User: Which surface does this nanobody cover on its target, a DUF4384 domain-containing protein from Cyanophyceae?

Target: MKINILKKSIIAFGISTIFLATPSHAQSAILTVNASEARGLNSKAIEIKVWTGRATAVDFSGVNERITQIFLADPTHFTYATDTSLDSGQATTVFLRKIQPLKFPNLTTTNITNLFVKTKTTDGKAHLYTFNLLYSNSSPAYSGLSLSNQTPLPDGREPTLQVGTFRRATINDIERGLVSAIRKGYTPPSDPVVTKVREFIALARNTSDKSLVEIAQNIKVSLPLLTELGLLGIEDNFKKPIPKQPTRF

Starting binder, numbered sequentially rather than by an antibody scheme: QVQLAESGGGLVQAGGSLRLSCAASGRTFRAHAMGWFRQAPGKERDFVAGIYVDVGKTYYADSVKGRFTITRDNYKNTLYLQMDSLKPEDTAVYYCKGLFINGENLEQYDVWGQGTLVTVSS

Modelled complex:
């Protein structure tokens, strides 16, 4: 009896450990970065890690900008190439790679240097992006950065709220749920709760560093209410086809 | 592969001048950095002069500063070392070294030349 129980426990533990130990393939290879943040308008320069034996991409196609000039302040540990010639006016991606330096006396080098990227927008304005480059021997966390005018979540995924055991609601689901609740007469359009939920939706769309739960707590919106609206919006979405575009890269 | 070939060595009297050349041939990649090194008889190979191409900054050993000038002709893909006010202590085999980058995959290739002998007589 004791030996049989121990064998079952070891087998169950081993099976569970094996399955839990394999989620290393779930991460996105490309991280989304806010373009105004990378221009240093609201924060310090964005860090870019470059791993030994790999290239790291910096992609401006998501903001519809073309690269006009690149300046690598210290070329001793890094090099770069673009997806097409800068003279073409069509380059949108910089690829960065770590190199071993050709060492000279009095050559001062650091593990960190600056990368500056100048771009041109479709309406002819110039932008300057600033990055801190550093190399890493750790496990690669990403293969590149994509610039966006939106504020993404820290892990680059769309924010969601848990609304059931196997269900998560997006911000759009919650918004559809609010519209449905008004249409069904659950909530008058003039009810103060409608204003509060719309404030939540606006904050959730414009805040990248907080969960939907944190935002709801900060502005004192009922989580049970948001859960109910999320469920209602998911149900409403199943009755209408809503086209979705595939994720690029 | 990239190959480097030095030329311009020879015998010169102290106070004289020589110009060394280092021509790149074979598959041509982008030159990221290049330099001159020398090895005197019985000594280790020492740095002489270098350049990081994109930045355009040059570097010199203290023993040659003011007498030697490193330049590069990007069109000819050739590195030069102008050596003036030569001293017997400058007698060595001079080697060219290049750090090349394949622009398609960013792979690094470090290449040495075979060397050219410079002899400075007193």

Reply: It covers target strands bearing Thr79, Tyr80, Phe95 and Arg97, and loops bearing Pro75, Leu102 and Phe104. All structures and binding outcomes here are computed predictions, not measurements.

User: The first round makes binder substitutions p.Gly50Ala and p.Leu106Asp. Gly50 in CDR2 grazes target Phe104; Leu106 in CDR3 rests against target Tyr80, Ala81, Phe95, Leu96 and Arg97. What happens?

Reply: The pair ranks worse, so the start remains the reference, the best design so far. Ala50 brushes target Leu102, and binder Tyr52 loses its hydrogen bond to that residue's backbone. Asp106 forms a salt bridge with target Arg97 but gives up the hydrophobic contacts, possibly a poor trade.

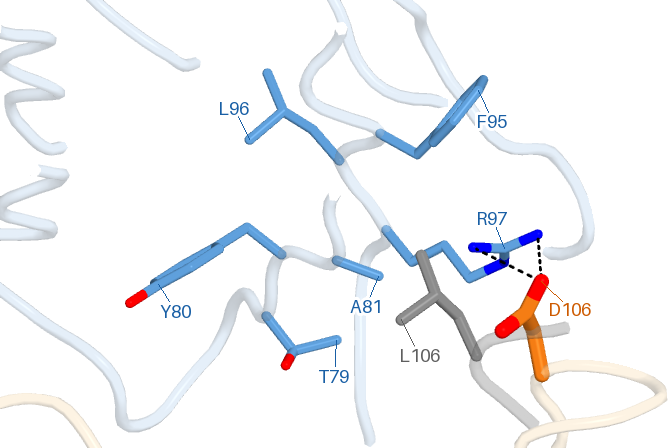
The p.Leu106Asp site, with the old side chain gray, the new orange, and target residues, including Phe95 and Arg97, blue. Only one of the repeated predictions is pictured each time, with dashes for its possible hydrogen bonds; only those that persist from model to model count as bonds in the text.

User: What about p.Tyr52Val with p.Leu106Ile? Besides that hydrogen bond, CDR2's Tyr52 contacts target Pro75, Thr76, Leu102 and Phe104.

Reply: This ranks far worse. Val52 keeps only target Pro75 and Phe104, while Ile106 retains much of leucine's packing. The lost ring is the likelier cause, though neither substitution is isolated.

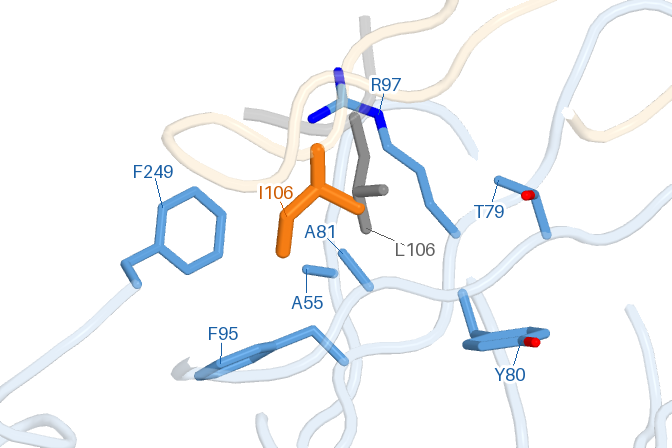
The p.Leu106Ile site with target Ala55, Ala81, Phe95 and Arg97.

User: And p.His32Trp with p.Glu107Asp? His32 in CDR1 touches target Thr79 and Ile99 and hydrogen-bonds to Pro75's backbone; CDR3's Glu107 has no lasting contact.

Reply: The design ranks better and becomes the reference. Trp32 keeps those contacts and adds packing against target Leu72, Pro75 and Tyr80, while Asp107 forms a salt bridge with target Arg97. The broader ring, the charge pairing or both could help.

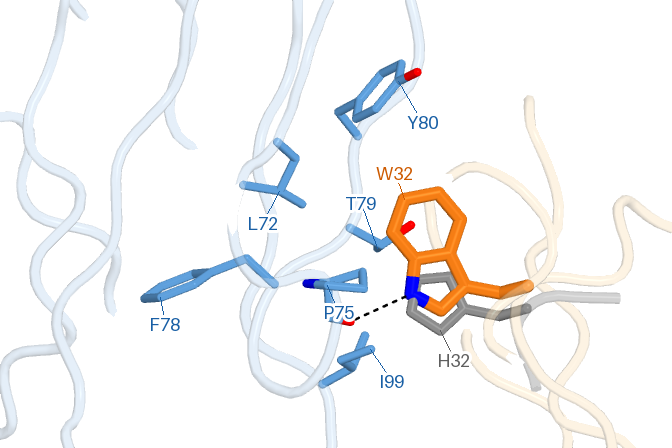
The p.His32Trp site with target Leu72, Pro75, Tyr80 and Ile99.

User: How does p.Gly50Ser fare, where glycine skims target Phe104?

Reply: It ranks far worse, and no reliable binding arrangement emerges. There may be little room for a side chain here.

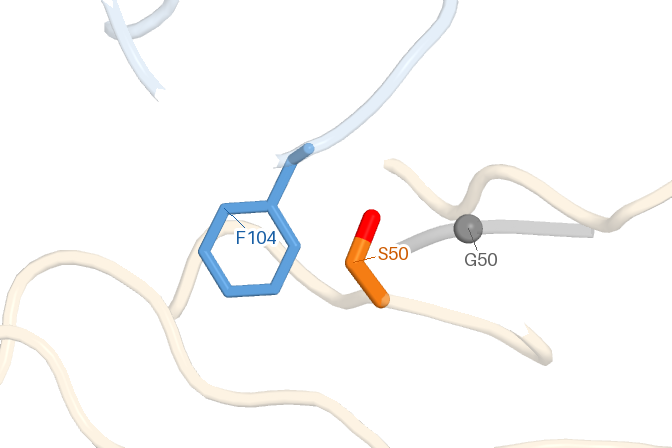
The p.Gly50Ser site with target Phe104.

User: CDR1's Gly35 lightly touches target Leu102. What does p.Gly35Leu do?

Reply: It ranks worse than the reference. Leu35 reaches target Phe104, but target Leu102 loses its packing with binder Ala33 and its hydrogen bond with binder Tyr52. The added bulk perhaps displaces the target loop.

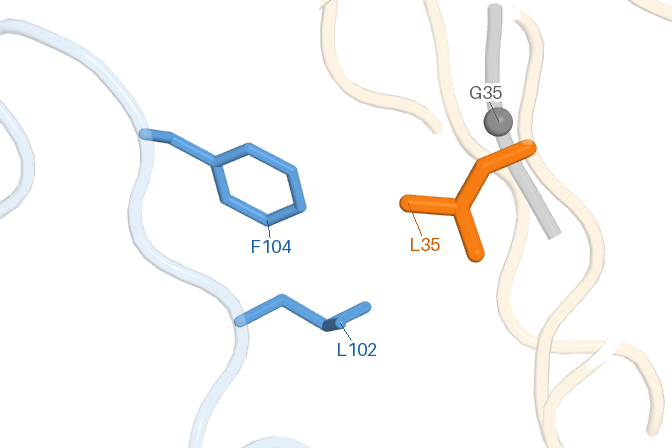
The p.Gly35Leu site with target Leu102 and Phe104.

User: What of p.Leu106Gln, replacing the leucine against target Ala81, Phe95 and their neighbours?

Reply: That round ranks far worse. The binder cannot be placed with confidence, suggesting that a polar amide suits this largely hydrophobic patch poorly.

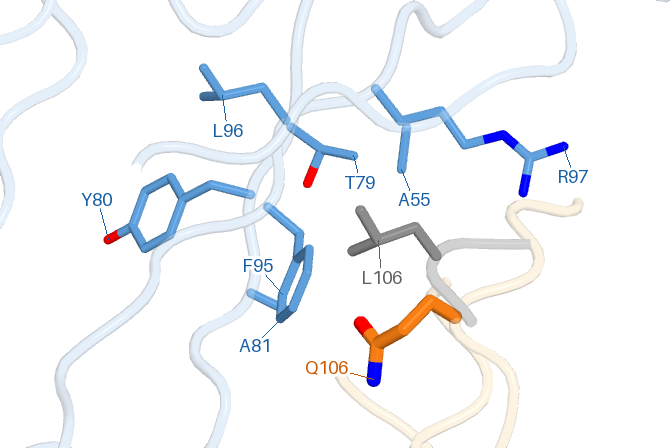
The p.Leu106Gln variant laid onto the earlier pose, with target Ala81, Phe95 and Arg97.

User: Next come p.Tyr52Thr and p.Ile101Lys. Tyr52 bonds to target Leu102's backbone, and CDR3's Ile101 leans on target Thr79. The result?

Reply: Together they rank far worse, leaving the binding geometry uncertain. Either removing the ring or putting a charge at a packing position could be responsible.

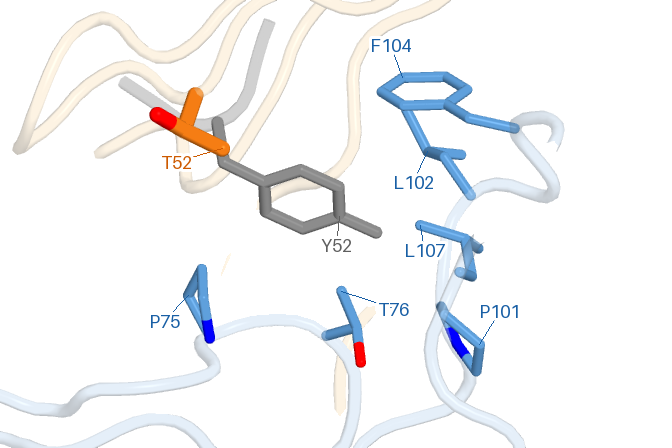
The p.Tyr52Thr site overlaid on the earlier pose, with target Pro75, Leu102 and Phe104.

User: How about p.Asp54Glu with p.Leu99Phe? Asp54 in CDR2 hydrogen-bonds to target Tyr80; Leu99 in CDR3 sits against target Pro101 and Leu102.

Reply: The combination ranks far worse. Glu54 only grazes target Tyr80, Phe99 meets target Leu102 and Phe104, and binder Tyr52 loses its hydrogen bond. The bulky ring may unsettle the loop, but this round alone cannot assign blame.

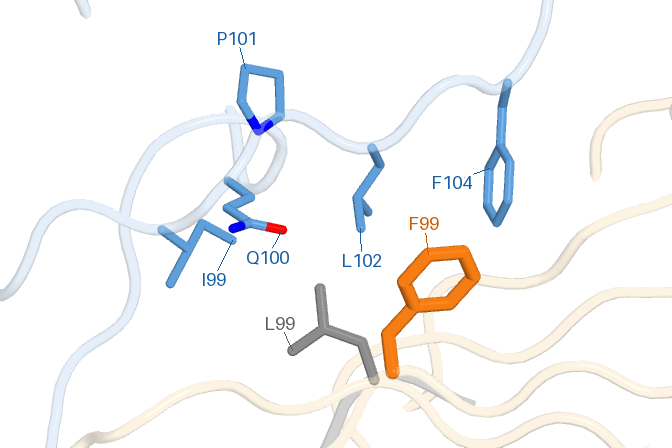
The p.Leu99Phe site with target Pro101, Leu102 and Phe104.

User: And p.Arg30Pro in CDR1 with p.Asp54Ser? Both old residues hydrogen-bond to target Tyr80, and Arg30 also lies against it.

Reply: The ranking is about the same, so the reference stays. Pro30 makes no persistent contact and Ser54 just brushes target Pro75, which suggests those bonds are dispensable.

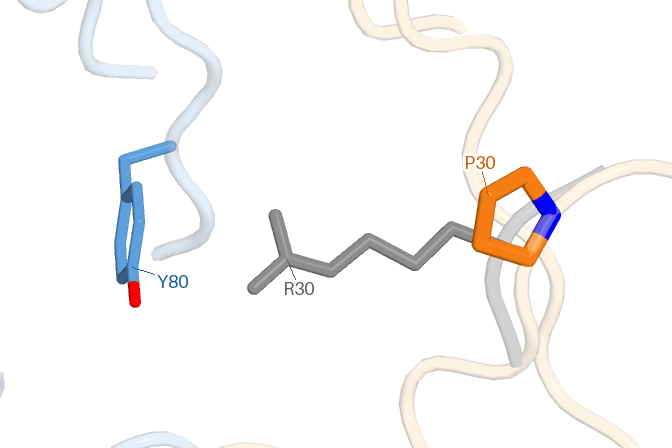
The p.Arg30Pro site with target Tyr80.

User: What follows from p.Arg30Tyr, p.Ile51Val, p.Tyr52Ala and p.Asp54Gln together? Arg30 and Asp54 engage target Tyr80, CDR2's Ile51 skims target Phe104, and Tyr52 spans target Pro75 and Phe104.

Reply: This variant ranks far worse, with no dependable placement. Losing Tyr52 is a plausible cause, though the other substitutions confound it.

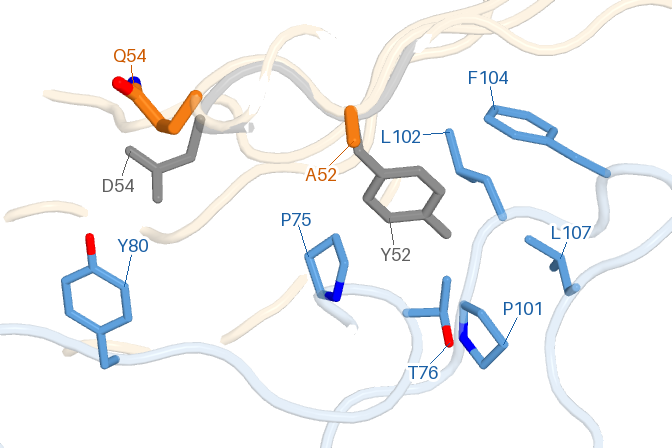
The p.Tyr52Ala and p.Asp54Gln sites overlaid on the earlier pose, with target Pro75, Tyr80 and Phe104.

User: What about p.Asp54Glu alone, lengthening the acid bonded to target Tyr80?

Reply: It ranks better and is carried forward. Glu54 only lightly touches target Tyr80, so the contacts do not explain the gain. The result does implicate p.Leu99Phe in the earlier pairing's decline.

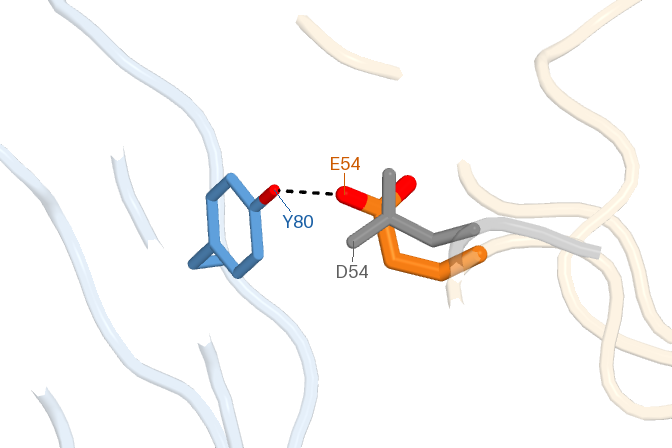
The p.Asp54Glu site with target Tyr80.

User: CDR2's Gly56 has no regular target partner. Does p.Gly56Ser matter?

Reply: It ranks roughly level with the reference and is not kept. Serine finds no partner either, which probably explains the tolerance.

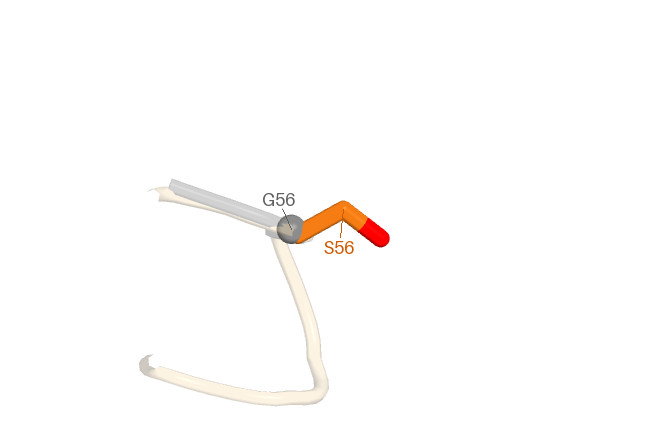
The p.Gly56Ser site, with no target residue near enough to draw.

User: And p.Tyr59Gly with p.Leu99Pro? CDR2's Tyr59 rests on target Phe104 and Leu107, while Leu99 now only skims target Ile99 through Leu102.

Reply: They rank far worse. Gly59 scarcely reaches target Phe104, and Pro99 contacts target Leu102. Lost aromatic packing, proline's backbone constraint or both may be the cost.

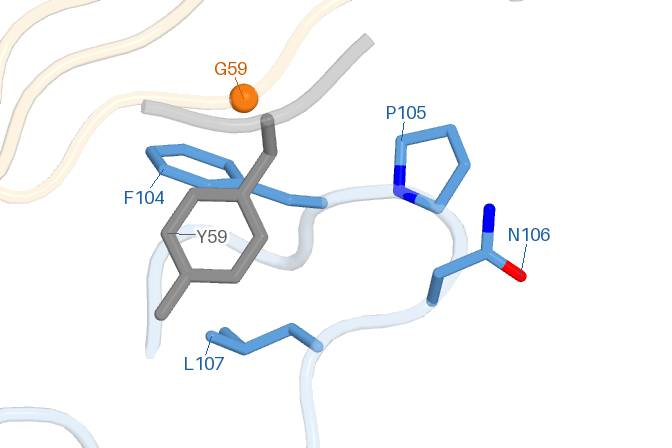
The p.Tyr59Gly site with target Phe104 and Leu107.

User: Consider p.Val55Thr and p.Gly56Ser in CDR2, plus p.Gly103Met and p.Tyr109Leu in CDR3. Val55 contacts target Pro75, Gly103 grazes target Ala81, and the others lack stable contacts. How do they fare?

Reply: The set ranks better, and all four enter the reference. Thr55 stays on target Pro75, Met103 settles against target Ala81, and Ser56 and Leu109 remain unengaged. Binder Tyr52 also gains target Leu107, and binder Glu54 gains target Pro75. Extra packing may help, but no single substitution can be credited.

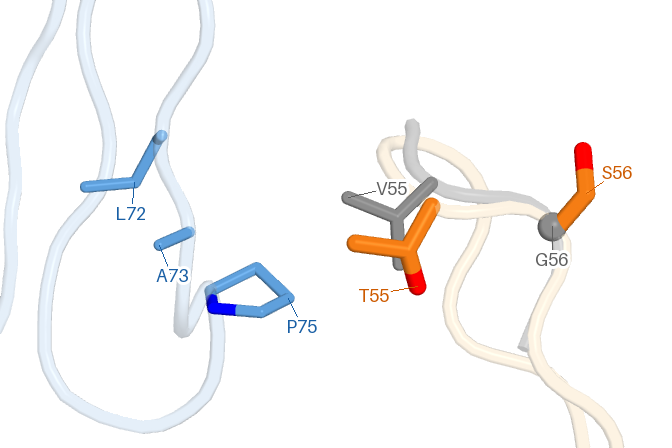
The p.Val55Thr and p.Gly56Ser sites with target Leu72, Ala73 and Pro75.

User: Tyr52 now touches target Pro75, Thr76, Leu102, Phe104 and Leu107, and bonds to Leu102's backbone. What does p.Tyr52Phe do?

Reply: It ranks far worse. The binder is modelled in a different pose, with Phe52 against target Glu235, Phe238 and Lys239. Only the hydroxyl is removed, so its hydrogen bond probably helps anchor the original arrangement.

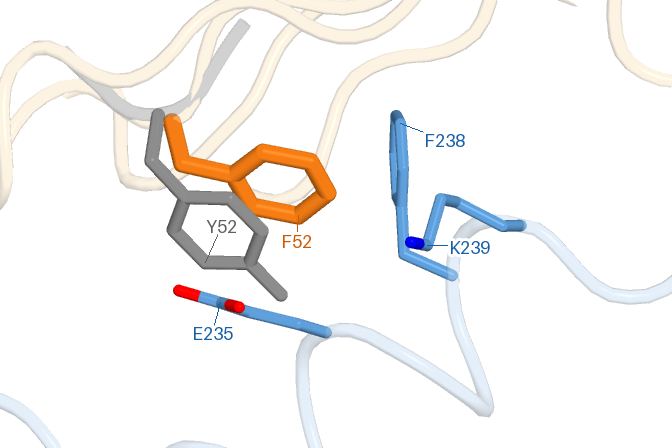
The p.Tyr52Phe site with target Glu235, Phe238 and Lys239, the old binder laid onto the new pose.

User: What about p.Gly50Arg with p.Asp107Ala? Gly50 brushes target Phe104, and Asp107 pairs with target Arg97.

Reply: These rank far worse and yield no trustworthy pose. Crowding at binder position 50 would fit the alanine and serine results, though removing the salt bridge may contribute.

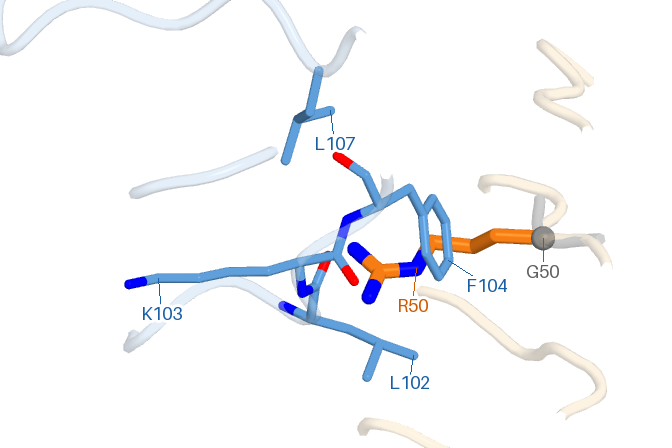
The p.Gly50Arg site overlaid on the earlier pose, with target Leu102, Lys103 and Phe104.

User: Which design is best overall?

Reply: The one carrying p.His32Trp, p.Asp54Glu, p.Val55Thr, p.Gly56Ser, p.Gly103Met, p.Glu107Asp and p.Tyr109Leu. It ranks far better than the start, and its interface is confidently predicted.

Its sequence: QVQLAESGGGLVQAGGSLRLSCAASGRTFRAWAMGWFRQAPGKERDFVAGIYVETSKTYYADSVKGRFTITRDNYKNTLYLQMDSLKPEDTAVYYCKGLFINMENLDQLDVWGQGTLVTVSS

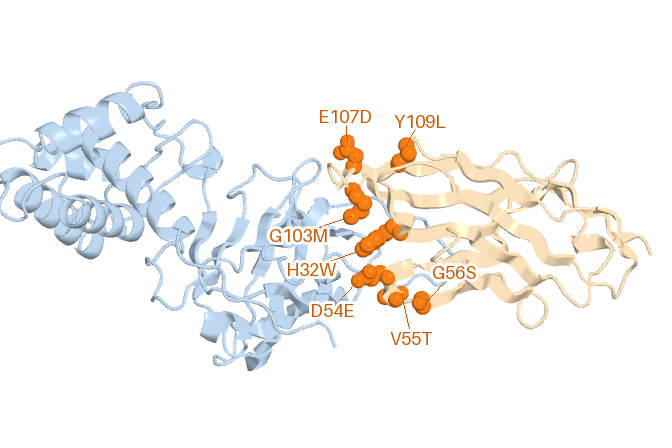
The final complex, target pale blue and binder pale orange, with side chains that differ from the start as orange spheres.

User: What does this target want from a binder?

Reply: At the target's Pro75 and Leu102 loops, the predictions favor binder Tyr52, hydroxyl included, with glycines at 35 and 50 and probably leucine at 99. The target strands around Ala81 and Phe95 appear to want a hydrophobic side chain like binder Leu106.

Evidence from combined substitutions also favors broad aromatics at binder positions 32 and 59, aspartate at 107 facing target Arg97, and possibly methionine at 103. Glutamate is preferred to aspartate at binder position 54, while 30 and 56 seem more forgiving.

The predictions disfavor replacing binder Tyr52, making 106 polar or charged, and adding bulk at 35, 50 or 99, where the target's Leu102 and Phe104 seem to need room.